The binding site on this DUF952 domain-containing protein from Alphaproteobacteria posed a problem of mixed chemistry. Acidic and basic side chains lay among tyrosines, histidines and other ring-bearing or aliphatic residues, so an antibody Fv had to accommodate both signs of charge while covering nonpolar surface.

Target sequence: MAHIFKLLRAVEWAAFEASGEFAGSPDDLRDGYIHMSTADQVEGTFVKYFAGEAGVVRVALDPQALGEALRWEPSRGGALFPHLYRALRLDEVVAATPL

Starting Fv: VH: EVQLVESGGGLVQPGGSLRLSCAASGFTVKKFLMNWVRQAPGKGLEWVGEIARGDLSGTTHYAESVKGRFTISRDDSKNSLYLQMNSLKTEDTAVYYCARSNDYIRGEDDEDEPRFPWGQGTTVTVSS VL: DIVMTQTPLSLSVTPGQPASISCKSSQSLRGREDAWSLNWVLQKPGQSPQRLIYEAHGRASGVPDRFSGSGSGTDFTLKISRVEAEDVGVYYCMQSRGRLTFGQGTKLEIK

Predicted starting complex, target first:
């Protein structure tokens, strides 16, 4: 029901649009899954990790459409974060909003 | 219990090749970013390379000192990580460790999901 | 790559006295989801590295509570409130925000 979000740098979004797949940002590749955020989490993620970056795109996704590869896992602070354990496909994007 | 056991070290001449293995138990190797780290005699720890999770990308990266000579691979059926070392140099002499990266929390207790478990190491000596 | 700078490179400590080791990184180690991507490991003489502190502040399982980690951003500290003979070895900070890099190590000895 409620959308979840992925923040992409401008070059990541351009590559995603071009290839149709997004395997992850450097953090995602290091950690082994694509980090995503709920609506309540996404602004904190932007401020902490993307401040000062131009051209960041907020990608909205439907968690039910992502299927079993989407897992909700606790962070160090105890809050659950959505993690996608596969590449994201362009046809799964509900909306893309430049920030 | 999470364990990592390295093997395959030995004495080899410069220009030779050697393949190191890291057998994992207590977790599934393909679900984690895995690293090789080495320590030359009397020196500090040095990152050798990494392999990303197989269920996401499986991409590898290497330290500049080994790029083009070393190859990291994974065998999911054996739950094992490998380091193929070619064109070995005397400066590759070291104890080689495998280590699992997990900056994210899968469990709530370090005892259930240890952060950065290390193997015991295997010794490679490159000498003429 | 993220450069890790440890100070001091060696410590000689009277048993029972405190010890403190600094680790500075060339860029922020804030990991995703409020984690600090800074770890401390101890290598005792003749042994492999063992986990000591994870995520800057968390003690690994089995580590005595006289060990504590603190810091944020680019500045981190490992403290031993009362050094014991079993604490001798080389202490490394290790960052995992990017490709693993290590401080140079701090050798702790008993005076």
């Amino acid at each position: 029901m409620a959308h979840i979000f992925k923040l992409l740098r401008a070059v990541e979004w351009a590559a995603f649009e071009a290839s149709g797949e997004f395997a992850g940002s450097p953090d995602d590749l290091r950690d082994g899954y694509i980090h995503m955020s709920t609506a309540d989490q996404v602004e904190g993620t932007f401020v902490k990790y993307f401040a000062g970056e131009a051209g960041v795109v907020r990608v909205a996704l439907d968690p039910q459409a992502l299927g079993e590869a989407l897992r909700w896992e606790p962070s160090r602070g105890g809050a659950l974060f959505p993690h996608l354990y596969r590449a994201l496909r362009l046809d799964e994007v509900v909306a893309a909003t430049p920030l | 219990e999470v364990q990592l056991v390295e093997s395959g070290g030995g004495l080899v001449q410069p220009g030779g090749s050697l393949r190191l293995s890291c057998a994992a138990s207590g977790f599934t190797v393909k679900k984690f970013l895995m690293n090789w780290v080495r320590q030359a005699p009397g020196k500090g720890l040095e990152w050798v390379g990494e392999i990303a999770r197989g269920d996401l990308s499986g991409t590898t990266h290497y330290a500049e000192s080994v790029k083009g000579r070393f190859t990291i691979s994974r065998d999911d059926s054996k739950n094992s990580l490998y380091l193929q070392m070619n064109s070995l140099k005397t400066e590759d002499t070291a104890v080689y460790y495998c280590a699992r990266s997990n900056d994210y929390i899968r469990g709530e207790d370090d005892e259930d999901e240890p952060r950065f478990p290390w193997g015991q190491g295997t010794t490679v000596t490159v000498s003429s | 790559d993220i450069v890790m700078t440890q100070t001091p490179l060696s410590l000689s400590v009277t048993p029972g006295q405190p010890a403190s080791i600094s680790c500075k990184s060339s860029q922020s180690l804030r990991g995703r989801e409020d984690a600090w991507s800074l770890n401390w490991v101890l290598q005792k003489p003749g042994q492999s590295p063992q986990r000591l502190i994870y995520e800057a502040h968390g003690r690994a399982s089995g580590v005595p509570d006289r060990f504590s980690g603190s810091g944020s951003g680019t500045d981190f500290t490992l403290k031993i409130s009362r050094v014991e003979a079993e604490d001798v070895g080389v202490y490394y900070c290790m960052q995992s925000r990017g490709r693993l890099t290590f401080g140079q190590g701090t050798k702790l000895e008993i005076k």

All structures and outcomes below came from a computational model, and none was checked in the laboratory. Binder residues carry the prefix H: for the heavy chain or L: for the light chain, and residues without a prefix belong to the target. Numbering is sequential along each chain.

Round 1 tested L:R97G in CDR-L3, where the arginine formed a salt bridge with D27 and a backbone hydrogen bond to R30, despite lying near that residue's like charge. By the model, the variant was far less likely to bind than the start. No reliable bound structure emerged, plausibly because glycine removed the salt bridge and loosened the loop.

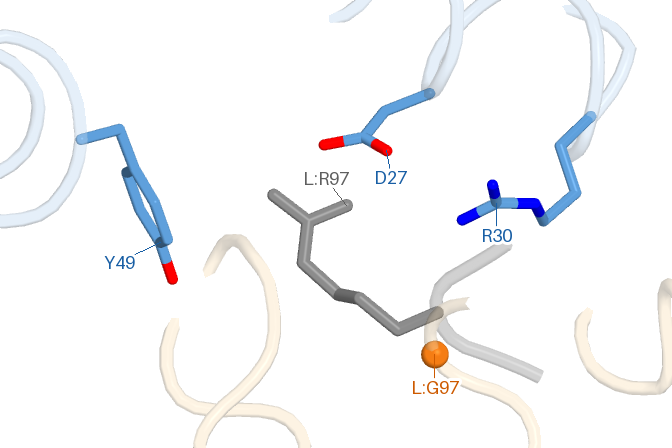
L:R97G beside D27, R30 and Y49, with the old side chain in gray, the new in orange and target residues in blue. In every panel, a dashed line is a polar contact in that particular model; the text counts only contacts that most of the models share.

In round 2, H:Y104D replaced a CDR-H3 tyrosine that rested against D31 and Y33. Predicted binding became less likely, and the variant's position on the target was uncertain. Aspartate probably gave up ring packing while bringing a negative charge close to D31.

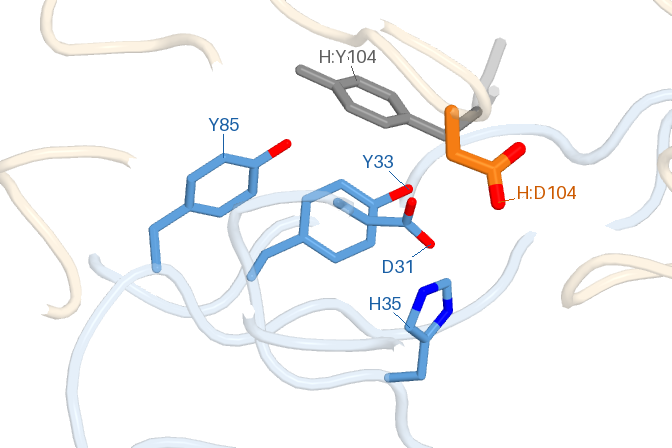
H:Y104D with target residues D31, Y33, H35 and Y85.

Round 3 combined H:R106K, at a CDR-H3 arginine near the like-charged R71, with L:R97Y, at the salt-bridge partner of D27. The model rated the pair far less likely to bind and could not place it reliably. Because lysine preserved the heavy-chain charge, loss of the D27 pairing was the readier explanation, although the edits were not separated.

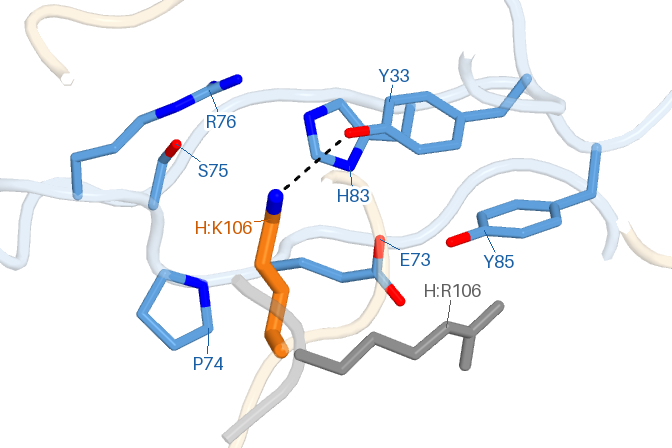
H:R106K with target residues including E73, S75 and R76.

Round 4 made L:G31A in CDR-L1 and L:S96D in CDR-L3, whose original residues formed backbone hydrogen bonds to Y49 and R30, respectively. The computed likelihood of binding fell sharply, leaving no dependable complex to inspect. Alanine may have strained a turn suited to glycine, or aspartate may have disturbed its own loop.

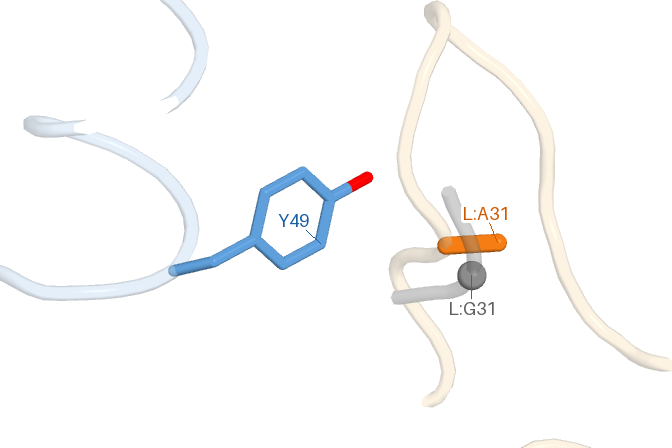
L:G31A next to target Y49.

Round 5 paired H:R53N with L:R32W. The CDR-H2 arginine lay against G32 and hydrogen-bonded to its backbone, while the CDR-L1 arginine contacted D27, H35 and Y49 near the positive K6. The variant was about as likely to bind in the model, and the start was retained. H:N53 kept the hydrogen bond, and L:W32 kept the packing, reached T45 and F50, and hydrogen-bonded to D27. Elsewhere, L:E33 stopped packing against H35, and L:R99 approached the like-charged R30. These gains and losses may have cancelled out.

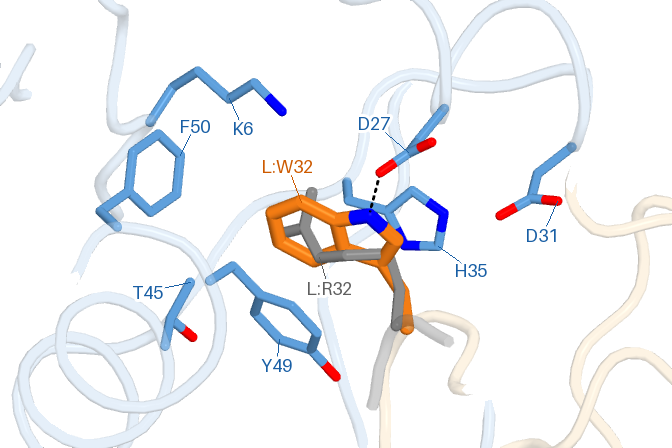
L:R32W among target residues including D27, H35, T45, Y49 and F50.

In round 6, H:Y104N altered the tyrosine lying on D31 and Y33, and L:R32E altered the arginine lying on D27, H35 and Y49. Binding was predicted to be far less likely, with no clear docking arrangement. Repulsion between glutamate and D27 may have outweighed any attraction to K6, and loss of the tyrosine ring could have contributed.

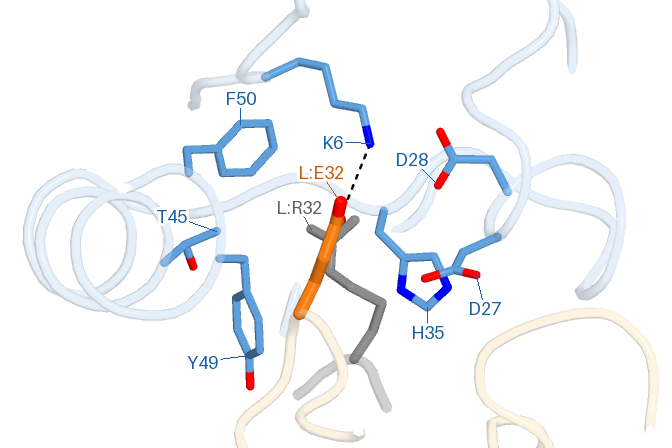
L:R32E with target residues including K6, D27, D28 and H35.

Round 7 introduced H:D103L and L:G98L at positions that only grazed D31 and R30, respectively. This variant was much less likely to bind, by the model, and lacked a trustworthy bound structure. The faint original contacts did not explain so large an effect, though leucine might have crowded either loop.

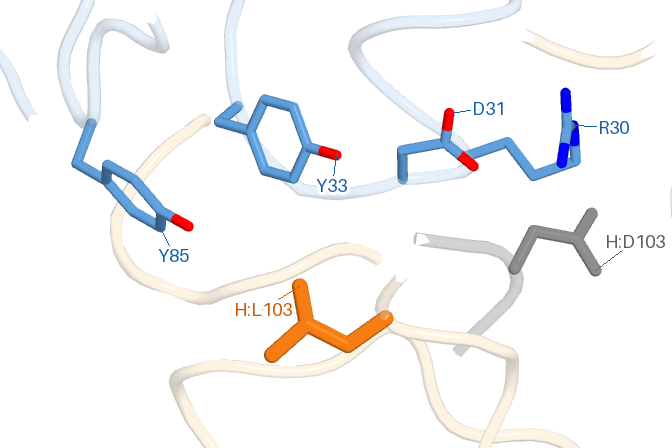
H:D103L overlaid on the earlier design's pose, near R30, D31, Y33 and Y85.

Round 8 tested H:R106V, at the arginine near R71, together with L:R30D, at a CDR-L1 arginine that leaned on K48 and Y49. The modelled chance of binding dropped steeply, and no new contacts could be assigned. Although aspartate might have complemented K48, its short side chain may have sacrificed the Y49 packing. An effect of the valine could not be excluded.

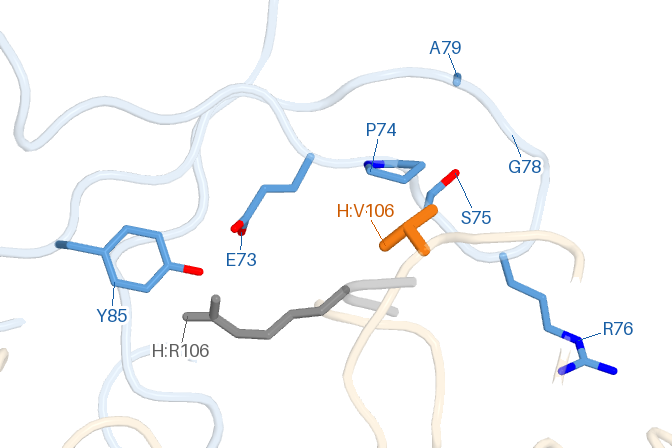
H:R106V superimposed on the earlier design's pose, with target residues including E73, P74, S75 and R76.

Round 9 joined H:D103Y, at the marginal contact with D31, to L:E33S. That CDR-L1 glutamate hydrogen-bonded to H35 and H83, packed against both and F81, and made a backbone hydrogen bond to Y49. The model judged binding far less likely and settled on no arrangement. Serine was probably too short to bridge the histidines, although the added tyrosine may also have interfered.

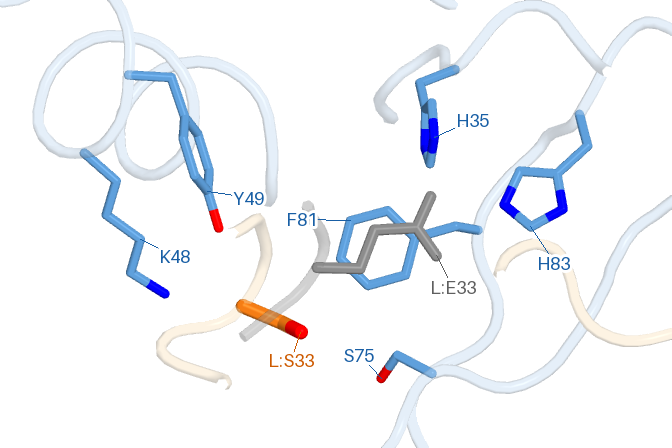
L:E33S laid onto the earlier design's pose, with target residues including H35, F81 and H83.

Round 10 applied L:R97N alone, replacing the arginine that engaged D27 and R30. The result was far less likely to bind in the prediction, and its placement was unresolved. Glycine, tyrosine (in a pair) and asparagine had now all fared poorly here, suggesting a need for a long, positive side chain able to reach D27.

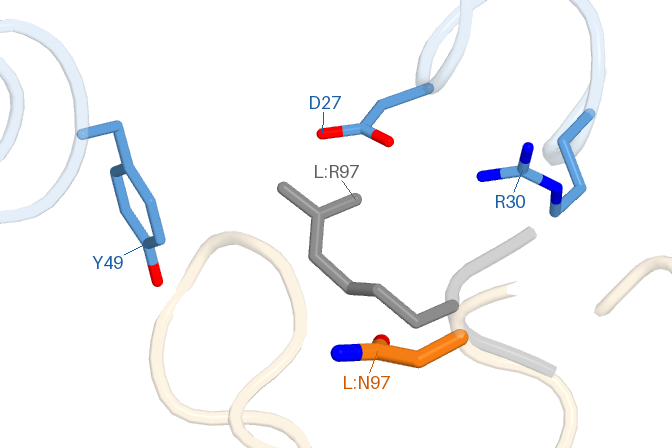
L:R97N beside target residues D27, R30 and Y49.

Round 11, still working from the start, made H:A52F at a CDR-H2 alanine that scarcely reached target L29. The model found this variant far more likely to bind, and it became the best design so far. The phenylalanine packed against target L29, probably burying hydrophobic surface that a methyl group had left uncovered.

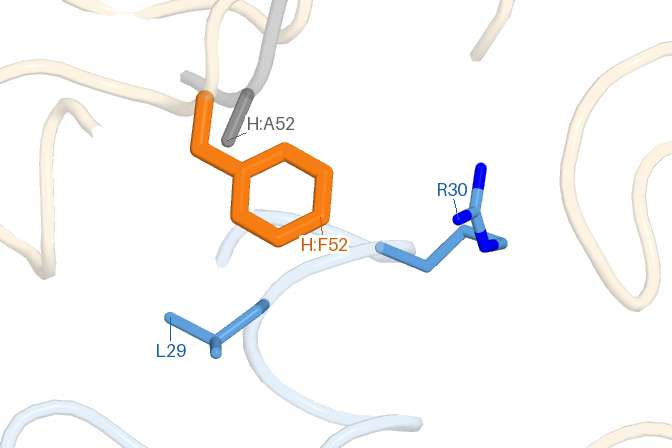
H:A52F beside target residues L29 and R30.

Round 12 added L:A35F in CDR-L1 and L:H57D in CDR-L2, where both original residues only brushed R76. Predicted binding became more likely, and both edits were carried forward. L:F35 lay against S75 and R76, while L:D57 formed a salt bridge with R76 as L:E55 lost its own. L:E33 exchanged packing on H35 for packing on S75 and gained a backbone-to-backbone hydrogen bond with R76. Surrounding this arginine with a ring and a carboxylate plausibly helped, but neither edit could be credited alone.

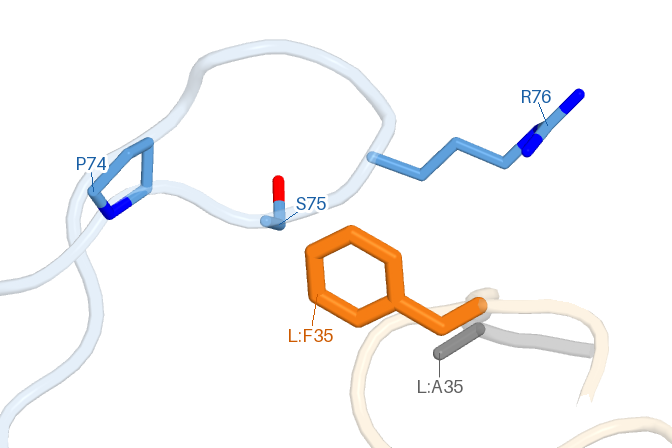
L:A35F with target residues P74, S75 and R76.

Round 13 combined H:E50R, at a CDR-H2 glutamate salt-bridged to R30, with L:R99S, at a CDR-L3 arginine in slight contact with the same residue. Relative to the best design so far, the variant was computed to be far less likely to bind, and it was set aside. It had no reliable bound geometry. The charge reversal presumably turned attraction to R30 into repulsion, while the serine's share remained unknown.

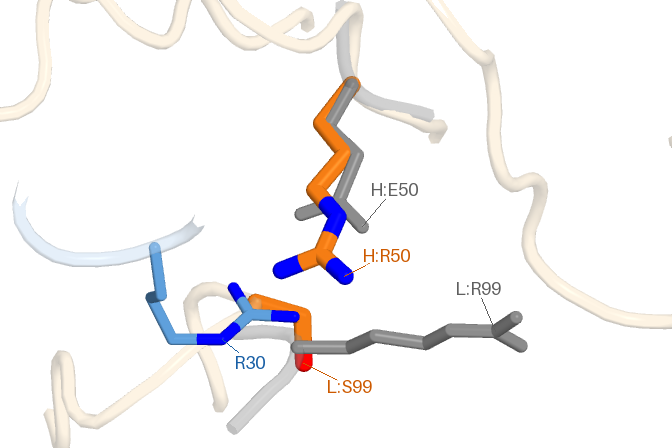
H:E50R and L:R99S overlaid on the earlier design's pose, around target R30.

Round 14 made H:D103T and L:R30L. In the best design so far, the aspartate had no persistent target contact, and the arginine sat near the like-charged K48. The pair was more likely to bind, by the model, and was kept. H:T103 hydrogen-bonded to the backbone of D31, a contact that H:N102 lost, and L:L30 packed against Y49. Removing like charges near D31 and K48 while supplying well-fitted neutral contacts may explain the joint gain.

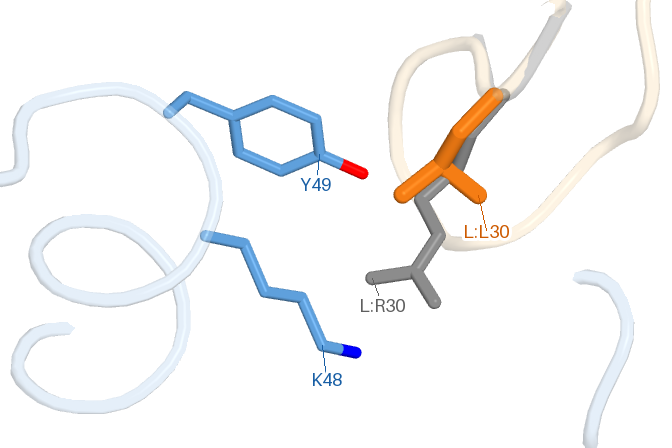
L:R30L beside target residues K48 and Y49.

Round 15 tested L:L30I, at the leucine on Y49, with L:R32K, at the arginine that contacted D27, H35 and Y49 and now formed a salt bridge with D27. The model scored the variant as less likely to bind, and neither edit was kept. L:I30 made no lasting contact, while L:K32 retained the packing and the proximity to K6 but lost the salt bridge. New packing of H:R53 on Y85, H:L56 on target L29 and L:E33 on H35 apparently did not compensate. Altered branching and shorter reach seemed to matter even in these conservative edits.

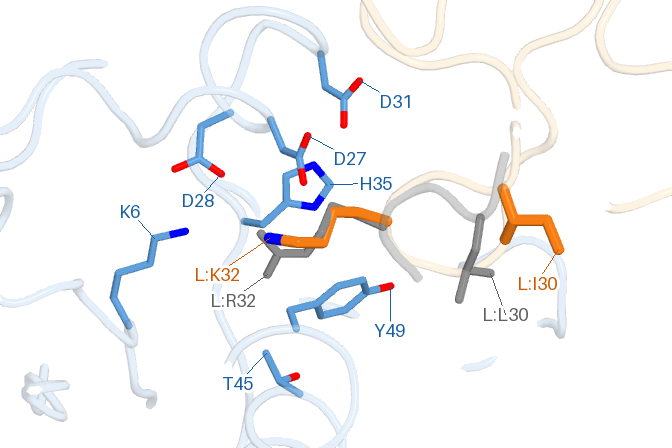
L:R32K and L:L30I with target residues including K6, D27, H35 and Y49.

The best design overall came from round 14 and carried H:A52F, H:D103T, L:R30L, L:A35F and L:H57D. It was predicted to be far more likely to bind than the start, with a confidently modelled interface.

Final Fv: VH: EVQLVESGGGLVQPGGSLRLSCAASGFTVKKFLMNWVRQAPGKGLEWVGEIFRGDLSGTTHYAESVKGRFTISRDDSKNSLYLQMNSLKTEDTAVYYCARSNTYIRGEDDEDEPRFPWGQGTTVTVSS VL: DIVMTQTPLSLSVTPGQPASISCKSSQSLLGREDFWSLNWVLQKPGQSPQRLIYEADGRASGVPDRFSGSGSGTDFTLKISRVEAEDVGVYYCMQSRGRLTFGQGTKLEIK

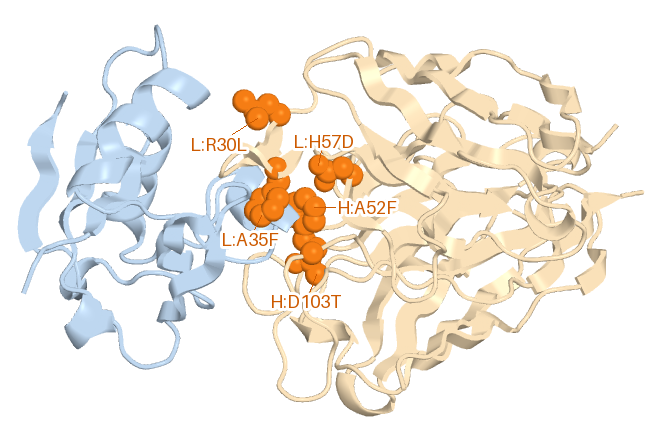
The whole final complex, with the target in pale blue, the binder in pale orange and side chains that differ from the start as orange spheres.

Overall, the predictions favored a binder that met the target's charges individually: L:R97 and L:R32 at D27, H:E50 at R30, L:D34 at K48 and L:D57 at R76, with L:E33 bridging H35 and H83. Around these they favored nonpolar packing, most clearly an aromatic ring at H:52 against target L29 and R30. Paired edits also supported phenylalanine at L:35 against S75 and R76, leucine at L:30 on Y49, and a small, neutral hydrogen-bonding residue at H:103. Tryptophan appeared tolerable at L:32. The clearest changes to avoid were removing the charge of L:R97 and putting an acid at H:104. Less certainly, the predictions disfavored placing like charges against D27 or R30, shortening L:E33, and enlarging the loop glycines L:G31 and L:G98.